Our target is the biotin carboxyl carrier protein of acetyl-CoA carboxylase from Alphaproteobacteria, or possibly one domain of it. This protein carries the biotin that shuttles a carboxyl group between the enzyme's active sites. The site we are looking at lies near its N-terminus, where a helix sits beside a strand with an exposed edge.

Here is the target: MGKISIDKSLIKDLSDLINENNLSEITVTQGRNSVKVARNIISSGPIVSHSNIVQSDDDINNKVIKETNLDHPGTVKSPMVGTIYLASSPEAKPFITVGQSVKEGDQLFIIEAMKTMNPVKSPFAGTVKEIIVKNEMSVEFDEALVIIDIS

And here is the starting design, a 90-residue minibinder: DYEMFYLELRFEKGIVLPFNIMLPLDGKRSVEYYLNIYRRDAARYIRRYNLSEEEQRTLKKIERFLRKFFRNWLRQLAREIARRRLAAHQ

Structure prediction before any mutation:
């Protein structure tokens, strides 16, 4: 219902951000409208026909990893990139709380990606030890979401 | 009802930071609501990827851009809601 105002002001703001900072590309998408601005190339207007916006470079994974709770045997990791929700709606109670017992297959979260709601279910039975993520947080593939004490 | 907002930042070093923000169309959230979602995700990326001070300064400049963007979007959403209420009054 709301819309992106694709105008000279938006494009100028994005171009300034690219030129003044250490960014090579910015993409902003809302609904069906998308703007991508890249160093040396500025794309204007919404372009919806490309099914593959992901043109990843193979060499970007040399970043030093900050170690957290990824080693815990009861760590449940994200199966996809998206936005995590702790409840079925903004007004609903969370699916889980710290200290709650869960069984294998119990729903823990929802991840929204590409307008699809994807339930995340526990691969373990156990007690919720720590909930690492916050409601509406962006998550990446294999990112730790929750630690379940499986002992 | 909602729309999805997607922002992707590609840094010169090759780090790519995606942001996904759900935009409820009921007009009941403030600009600060959306900025707080951005800030939480940005803080997580800073820690996870050990982002440099320069990259962190860039994230703050992006936040200022997002404030302008969401303020404008909420203004337009409020106008659309008002138009619909007038039409439904018929």
């Amino acid at each position: 219902m709301g819309k992106i105002s694709i105008d000279k002001s938006l494009i100028k703001d994005l171009s300034d951000l690219i030129n003044e900072n250490n960014l090579s590309e910015i993409t902003v998408t809302q609904g069906r409208n998308s703007v991508k601005v890249a160093r040396n190339i500025i794309s204007s207007g919404p372009i919806v026909s490309h099914s593959n916006i992901v043109q990843s470079d193979d060499d970007i994974n040399n970043k030093v990893i900050k170690e957290t709770n990824l080693d815990h045997p009861g760590t449940v990791k994200s199966p996809m990139v998206g936005t995590i929700y702790l409840a079925s709606s903004p007004e609903a109670k969370p699916f889980i709380t710290v200290g709650q017992s869960v069984k294998e297959g119990d729903q823990l979260f929802i991840i929204e990606a590409m307008k699809t709601m994807n339930p995340v279910k526990s691969p373990f039975a156990g007690t919720v030890k720590e909930i690492i993520v916050k409601n509406e947080m962006s998550v990446e593939f294999d990112e730790a979401l929750v630690i379940i004490d499986i002992s | 009802d909602y729309e999805m907002f997607y922002l992707e930042l590609r840094f010169e070093k090759g780090i790519v930071l995606p942001f996904n923000i759900m935009l409820p169309l009921d007009g009941k959230r403030s600009v600060e609501y959306y900025l707080n979602i951005y800030r939480r995700d940005a803080a997580r990326y800073i820690r996870r990827y050990n982002l440099s001070e320069e990259e962190q300064r860039t994230l703050k400049k992006i936040e200022r851009f997002l404030r302008k963007f969401f303020r404008n979007w909420l203004r337009q959403l409020a106008r659309e809601i008002a138009r619909r209420r007038l039409a439904a009054h018929q």

The binder has two strands and two helices. Its first strand pairs with target residues S24 through T29, and its second helix lies against the target's helix. All structures and binding effects here are computed, not measured. A script chooses the edits, always in the binder, and each step is compared with the incumbent, the best design so far.

We begin with Y2K, at the start of the binder's first strand, where the tyrosine makes no lasting contact. The variant is predicted to be about as good a binder as the incumbent. The binder shifts on the target, but the lysine finds no partner either, so there is apparently little at stake. We keep the starting design.

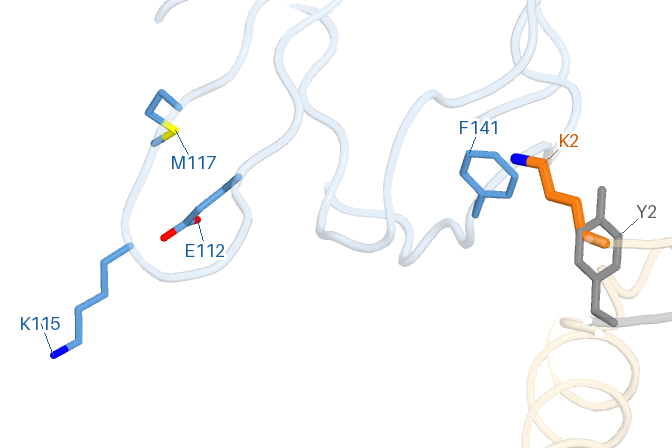
Y2K, with the old side chain in gray, the new one in orange, and target residues E112, K115, M117 and F141 in blue. Each close-up shows one of several predicted models, with close polar atoms joined by dashes; a bond that most other predictions lack is treated as absent in the text.

Step two is F11S+R44H. F11, in the first strand, rests against the target's N22 and L23. R44, in the first helix, touches target M137, hydrogen-bonds to the S138 backbone and forms a salt bridge with E143. The predicted interaction suffers, and the pair is dropped. Serine makes a backbone hydrogen bond to target S24 but cannot replace the ring's surface, and histidine keeps none of the arginine's contacts. Either loss could be responsible.

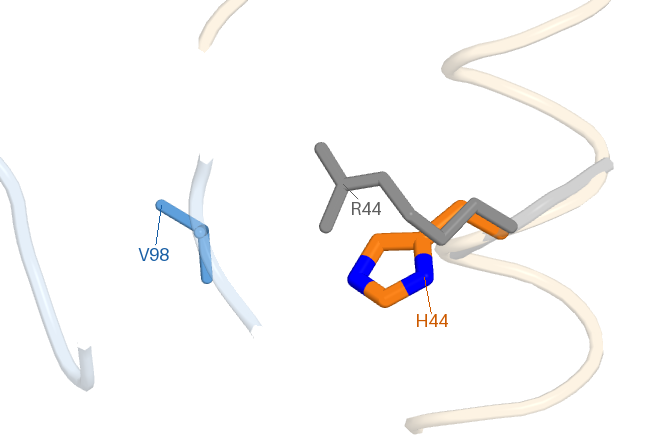
R44H, shown with target residue V98.

Next comes E12M+F65W. E12, in the loop after the first strand, touches the target's N22, pairs with its backbone and forms a salt bridge with R39. F65, in the second helix, lies against target L10, D13, L14, L17 and V28. Together the edits probably improve binding, and this becomes the incumbent.

Methionine gives up the salt bridge but keeps the backbone bond, and spreads over target N22, L23, S24 and R39. Tryptophan keeps all the phenylalanine's partners and adds a hydrogen bond to the backbone of target L10. The binder moves, its I62 leaving target L17 and its K68 leaving target S9. Broader nonpolar contact plausibly outweighs those losses, though we cannot divide the credit between the edits.

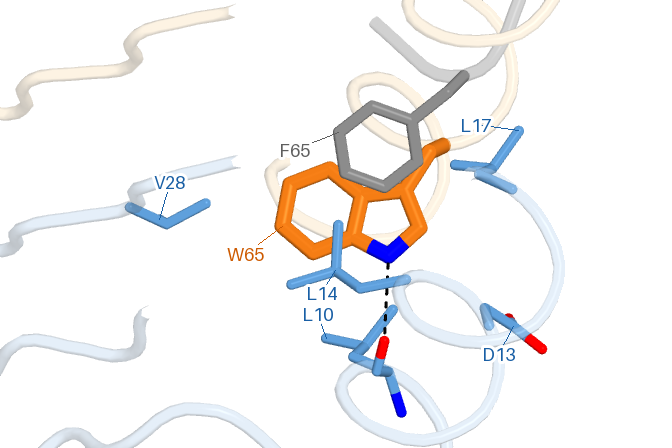
F65W among target residues L10, D13, L14, L17 and V28.

Now take Y6K+M22L. Y6, in the first strand, pairs with the backbone of target T29 and also leans on that residue. M22, in the second strand, has no regular partner in the incumbent. Predicted affinity is essentially unaltered, so the incumbent stays. The binder repositions, lysine retains the backbone bond without the packing, and leucine stays clear of the target. It seems the main chain matters more than the ring at position 6.

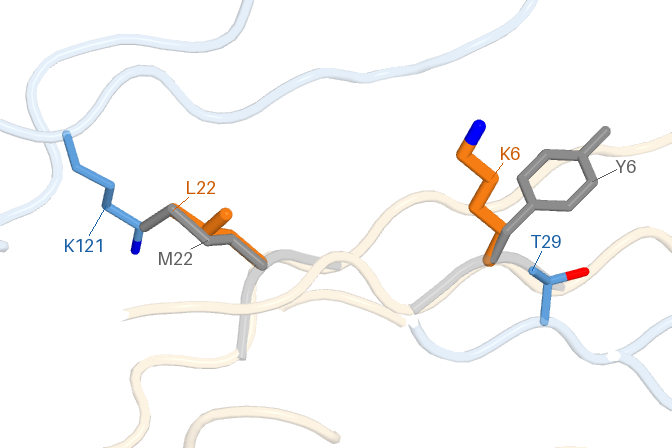
Y6K+M22L, shown with target residues T29 and K121.

Step five, E54R+E80M, changes both ends of the second helix, where E54 touches the target's N22 and E80 its M1. We expect the interaction to be largely unaffected, and neither edit is kept. In a shifted arrangement, arginine still meets target N22, while methionine lies against target G2 and I4. N22 is uncharged, which may explain why a charge reversal beside it is tolerated.

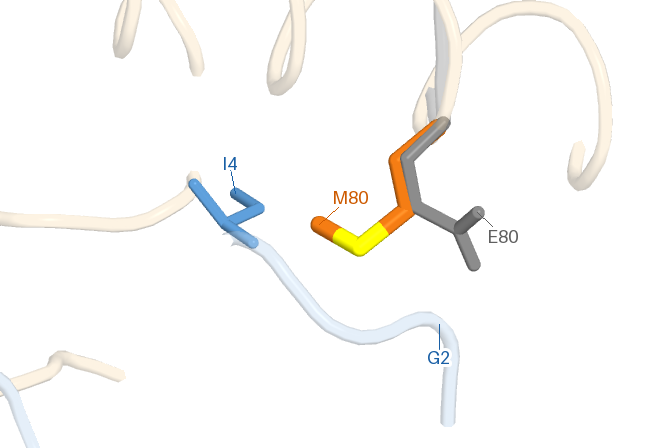
E80M beside target residues G2 and I4.

Then we have L7S+W65L. L7, in the first strand, only grazes target I26, T27 and V28, while W65 covers the largely hydrophobic patch around the target's L10, L14 and V28. This variant is predicted to be a far worse binder than the incumbent and is discarded. No reliable complex emerges, so there are no new contacts to read. Both edits shrink a nonpolar side chain, and the leucine cannot donate the tryptophan's hydrogen bond. Either change could undermine the fit.

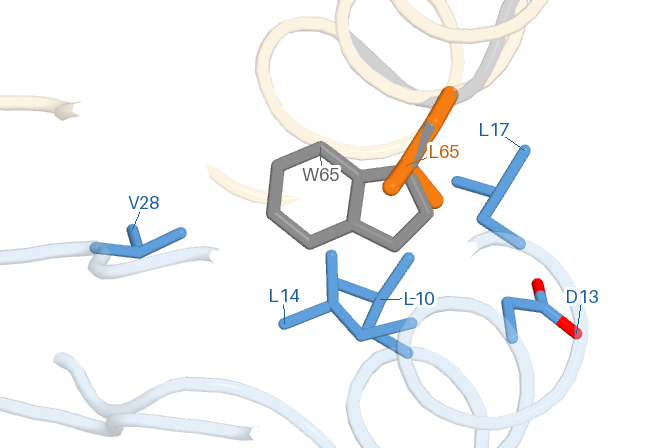
W65L with target residues L10, D13, L14, L17 and V28.

Step seven is R10K+L77Y. R10, in the first strand, pairs with the backbone of target S24 and E25, lies along E25 and forms a salt bridge with it. L77, in the second helix, touches target M1. The modelled interaction is about the same, and the incumbent holds. The binder shifts, and lysine preserves the backbone bonds and packing without the salt bridge, while tyrosine loses touch with the target. Neither lost contact looks essential.

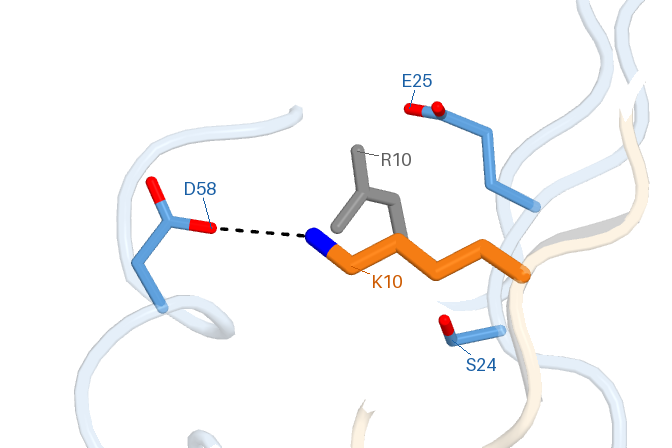
R10K, shown with target residues S24, E25 and D58.

Now a single edit, F11V, replaces the ring that rests against the target's N22 and L23. It probably impairs binding, and we set it aside. Valine only skims target N22, L23 and S24, and as the binder moves, its E54 also loses N22. Valine is hydrophobic and suits a strand, so the likely shortcoming is reach. That fits the serine in step two as well.

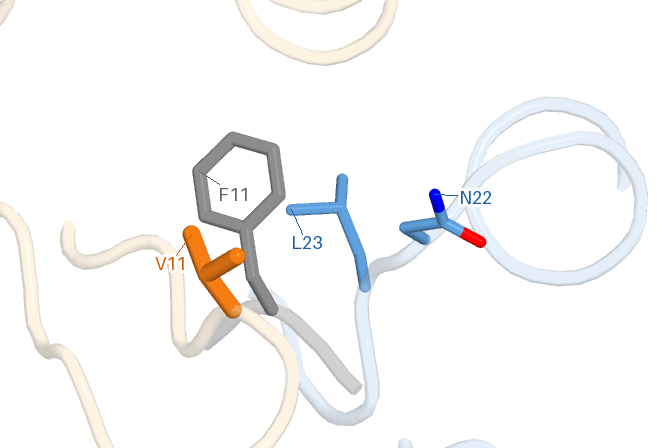
F11V beside target residues N22 and L23.

Step nine is E3S+M22S. E3, early in the first strand, hydrogen-bonds to target Q30 and touches G31, while the binder's M22 is idle at the interface. Predicted affinity is little changed, so we stay with the incumbent. Serine 3 still bonds to Q30 and adds a bond to the G31 backbone, serine 22 makes no contact, and a shift brings the binder's W73 against target Q30. A small polar group appears sufficient at position 3.

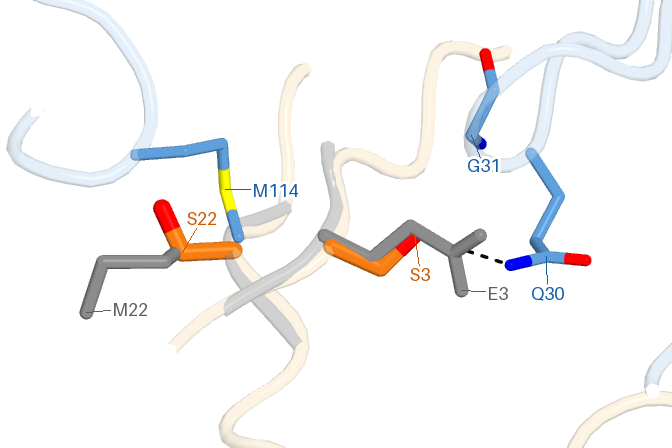
E3S+M22S, shown with target residues Q30, G31 and M114.

We turn to E8D+Y33K. E8, in the first strand, pairs with the backbone of target T27 and sits near the like-charged E25. Y33, in the first helix, has no persistent contact in the incumbent. The interaction is expected to be neither favoured nor disfavoured, and the edits are left behind. Aspartate keeps the backbone bond without the close approach to E25, and lysine stays unengaged. As the binder shifts, its Y2 meets target P90 and its Y6 meets E112, but its R10 loses the salt bridge. These changes may simply cancel.

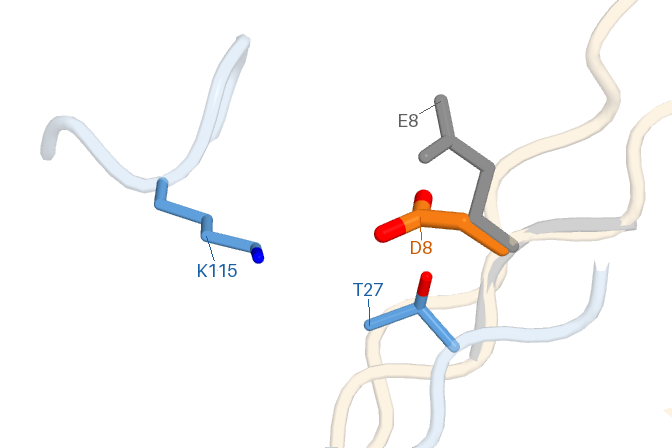
E8D, shown with target residues T27 and K115.

Step eleven is L7F+E54D. The binder's L7 lightly brushes target I26 through V28, and its E54 touches target N22. The prediction is a far worse binder than the incumbent, which therefore remains. Phenylalanine does settle against V28, while the shorter aspartate hardly reaches N22. Those contacts don't explain so large a drop. The ring may crowd the paired strands, but the aspartate cannot be ruled out.

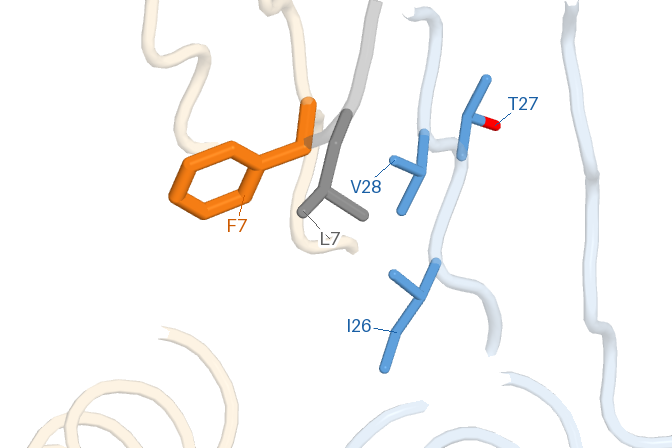
L7F beside target residues I26, T27 and V28.

Next is P18F, in the second strand, where the proline makes only glancing contact with target V81. The predicted interaction benefits, and we have a new incumbent. The phenylalanine itself scarcely touches target S138, so direct contact does not account for the gain. The binder does resettle, bringing its N72 against target L10 and its W73 against Q30. Proline lacks a backbone NH and fits strands poorly, so its replacement may help through the binder's own shape.

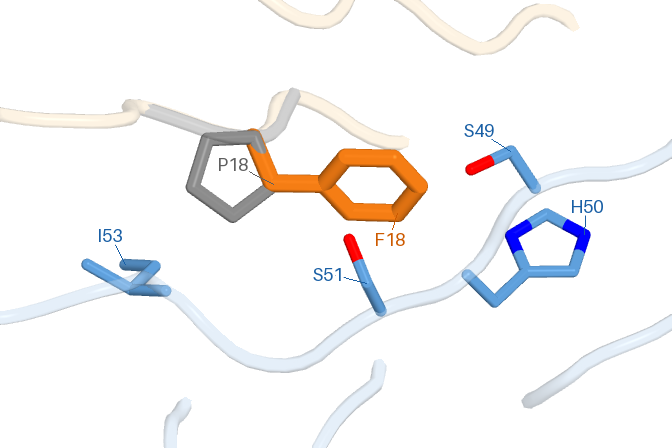
P18F, shown with target residues S49, H50, S51 and I53.

Step thirteen is L9A+N72L. L9, in the first strand, rests on target I26, and N72, in the second helix, on target L10. The pair probably impairs binding and is not kept. Alanine barely reaches target L23 and E25, and leucine only brushes S5, D7 and L10. The binder's L7 now engages target I26 and V28, and its Y6 bonds to the M114 backbone. However, its E3 leaves target G31, and its N20 and R40 lose hydrogen bonds. The losses seem to outweigh the gains, though this step cannot tell us which edit is responsible.

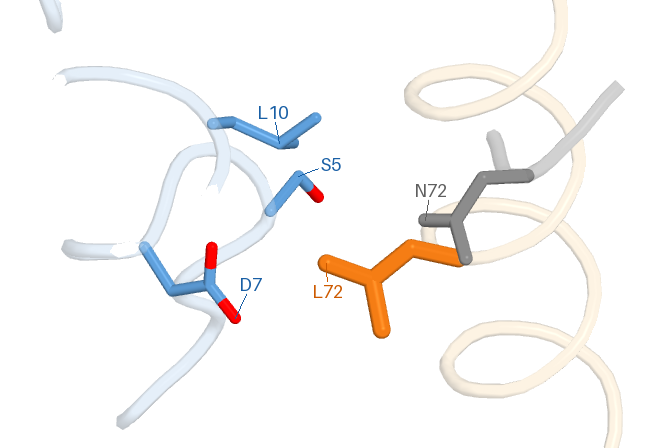
N72L beside target residues S5, D7 and L10.

Now consider F5I+Y6L, two neighbours in the first strand. F5 lies against target V28, and Y6 touches T29 and pairs with its backbone. Predicted affinity is severely compromised, so the incumbent stands. No dependable bound structure is obtained. Because position 6 tolerated lysine, suspicion falls on losing the ring at position 5, but leucine is a different substitution and may contribute too.

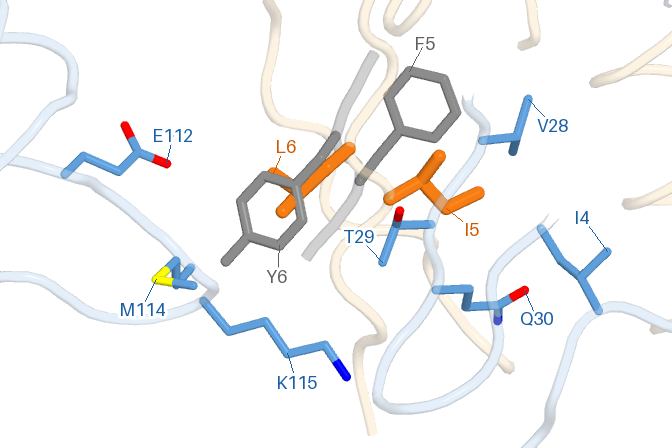
F5I+Y6L, with target residues including V28, T29 and Q30.

Step fifteen is L9A+E55Y. Again the binder's L9 starts on target I26, while E55, in the second helix, just grazes target N22. We expect the interaction to be favoured, and this variant takes over as incumbent. Neither new side chain makes more than slight contact. Instead the binder shifts, its L7 settles onto target I26 and V28, and its K61 reaches L17. Meanwhile its Y2, E3 and M4 give up packing against target M117, G31 and E112.

Notice that L7 moves in with both L9A variants, which suggests alanine makes room for it. Yet their outcomes are opposite, so the accompanying edit evidently matters, and we cannot credit alanine alone.

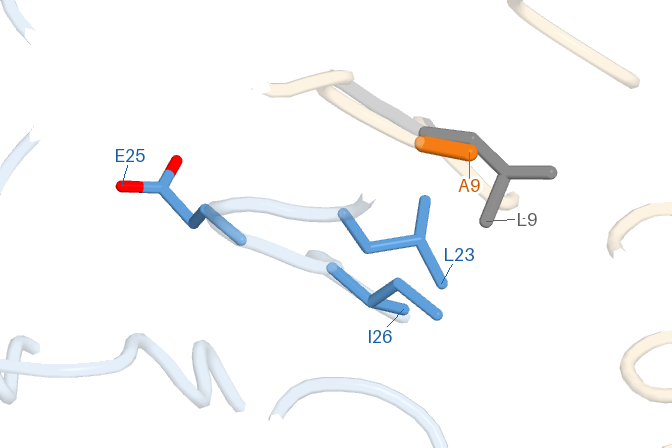
L9A beside target residues L23, E25 and I26.

Then comes L7I+V16L. L7 now lies against both I26 and V28 of the target, and V16, in the second strand, has no stable contact. The variant is predicted to bind less well than the incumbent, and we drop it. Isoleucine holds I26 but loses V28. Leucine 16 touches target P123 and pairs with its backbone, and a shift brings the binder's F5 to target Q30 and its F69 to L10. Those additions may not make up for losing V28, although the two edits are not separated.

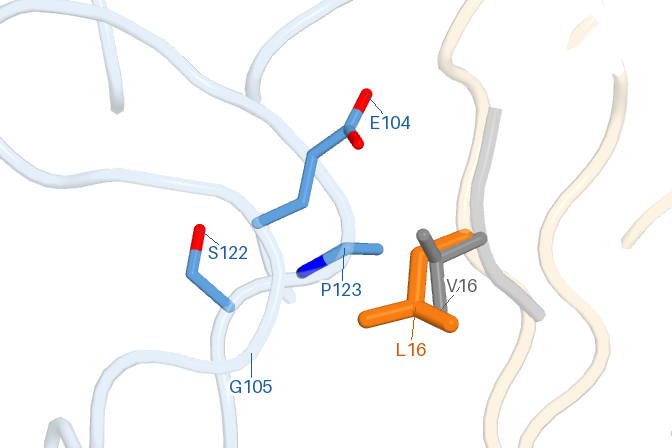
V16L, shown with target residues E104, G105, S122 and P123.

Step seventeen is E8R+F69Y. E8 pairs with the backbone of target T27, and F69, in the second helix, lies against target S5 and I6. The modelled interaction suffers badly, so the incumbent is retained. The complex is too uncertain to give us contacts. A buried hydroxyl at 69 could be costly, or arginine could disturb the strand, and we cannot tell which.

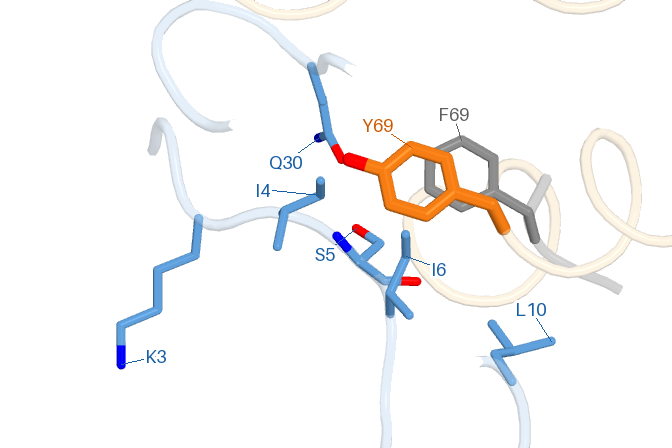
F69Y, with target residues including S5, I6 and L10.

The best design overall is thus the one from step fifteen, carrying L9A+E12M+P18F+E55Y+F65W. It is predicted to bind far better than the start, with a confidently modelled interface.

Here is its sequence: DYEMFYLEARFMKGIVLFFNIMLPLDGKRSVEYYLNIYRRDAARYIRRYNLSEEYQRTLKKIERWLRKFFRNWLRQLAREIARRRLAAHQ

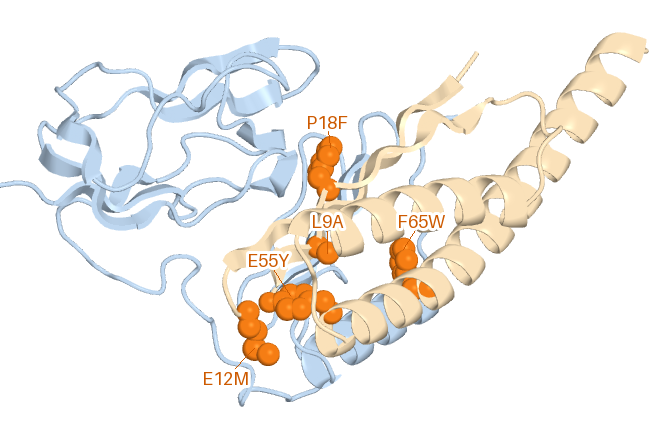
The whole final complex, with the target in pale blue, the binder in pale orange and the side chains that differ from the start as orange spheres.

So what does this target want? The predictions favour a binder strand whose backbone pairs along the target's edge from N22 to G31, through binder positions 4, 6, 8, 10 and 12. Side chains at 6, 8 and 10 have some latitude, and the salt bridge to target E25 looks dispensable. The strand's nonpolar residues seem more demanding: F5 on target V28, L7 across I26 and V28 with a small neighbour at 9, and a large ring at 11 over N22 and L23. Methionine suits position 12, and phenylalanine is preferred to proline at 18, apparently indirectly.

On the second helix, the predictions favour a large aromatic at 65, best seen as tryptophan, against target L10, L14 and V28. Nonpolar I62 and F69 flank it, with polar contacts from the binder's T58, K61 and K68 around the rim. The clearest thing to avoid is shrinking F11. Be wary also of replacing F5, L7, W65 or F69, remembering that those warnings all come from paired edits.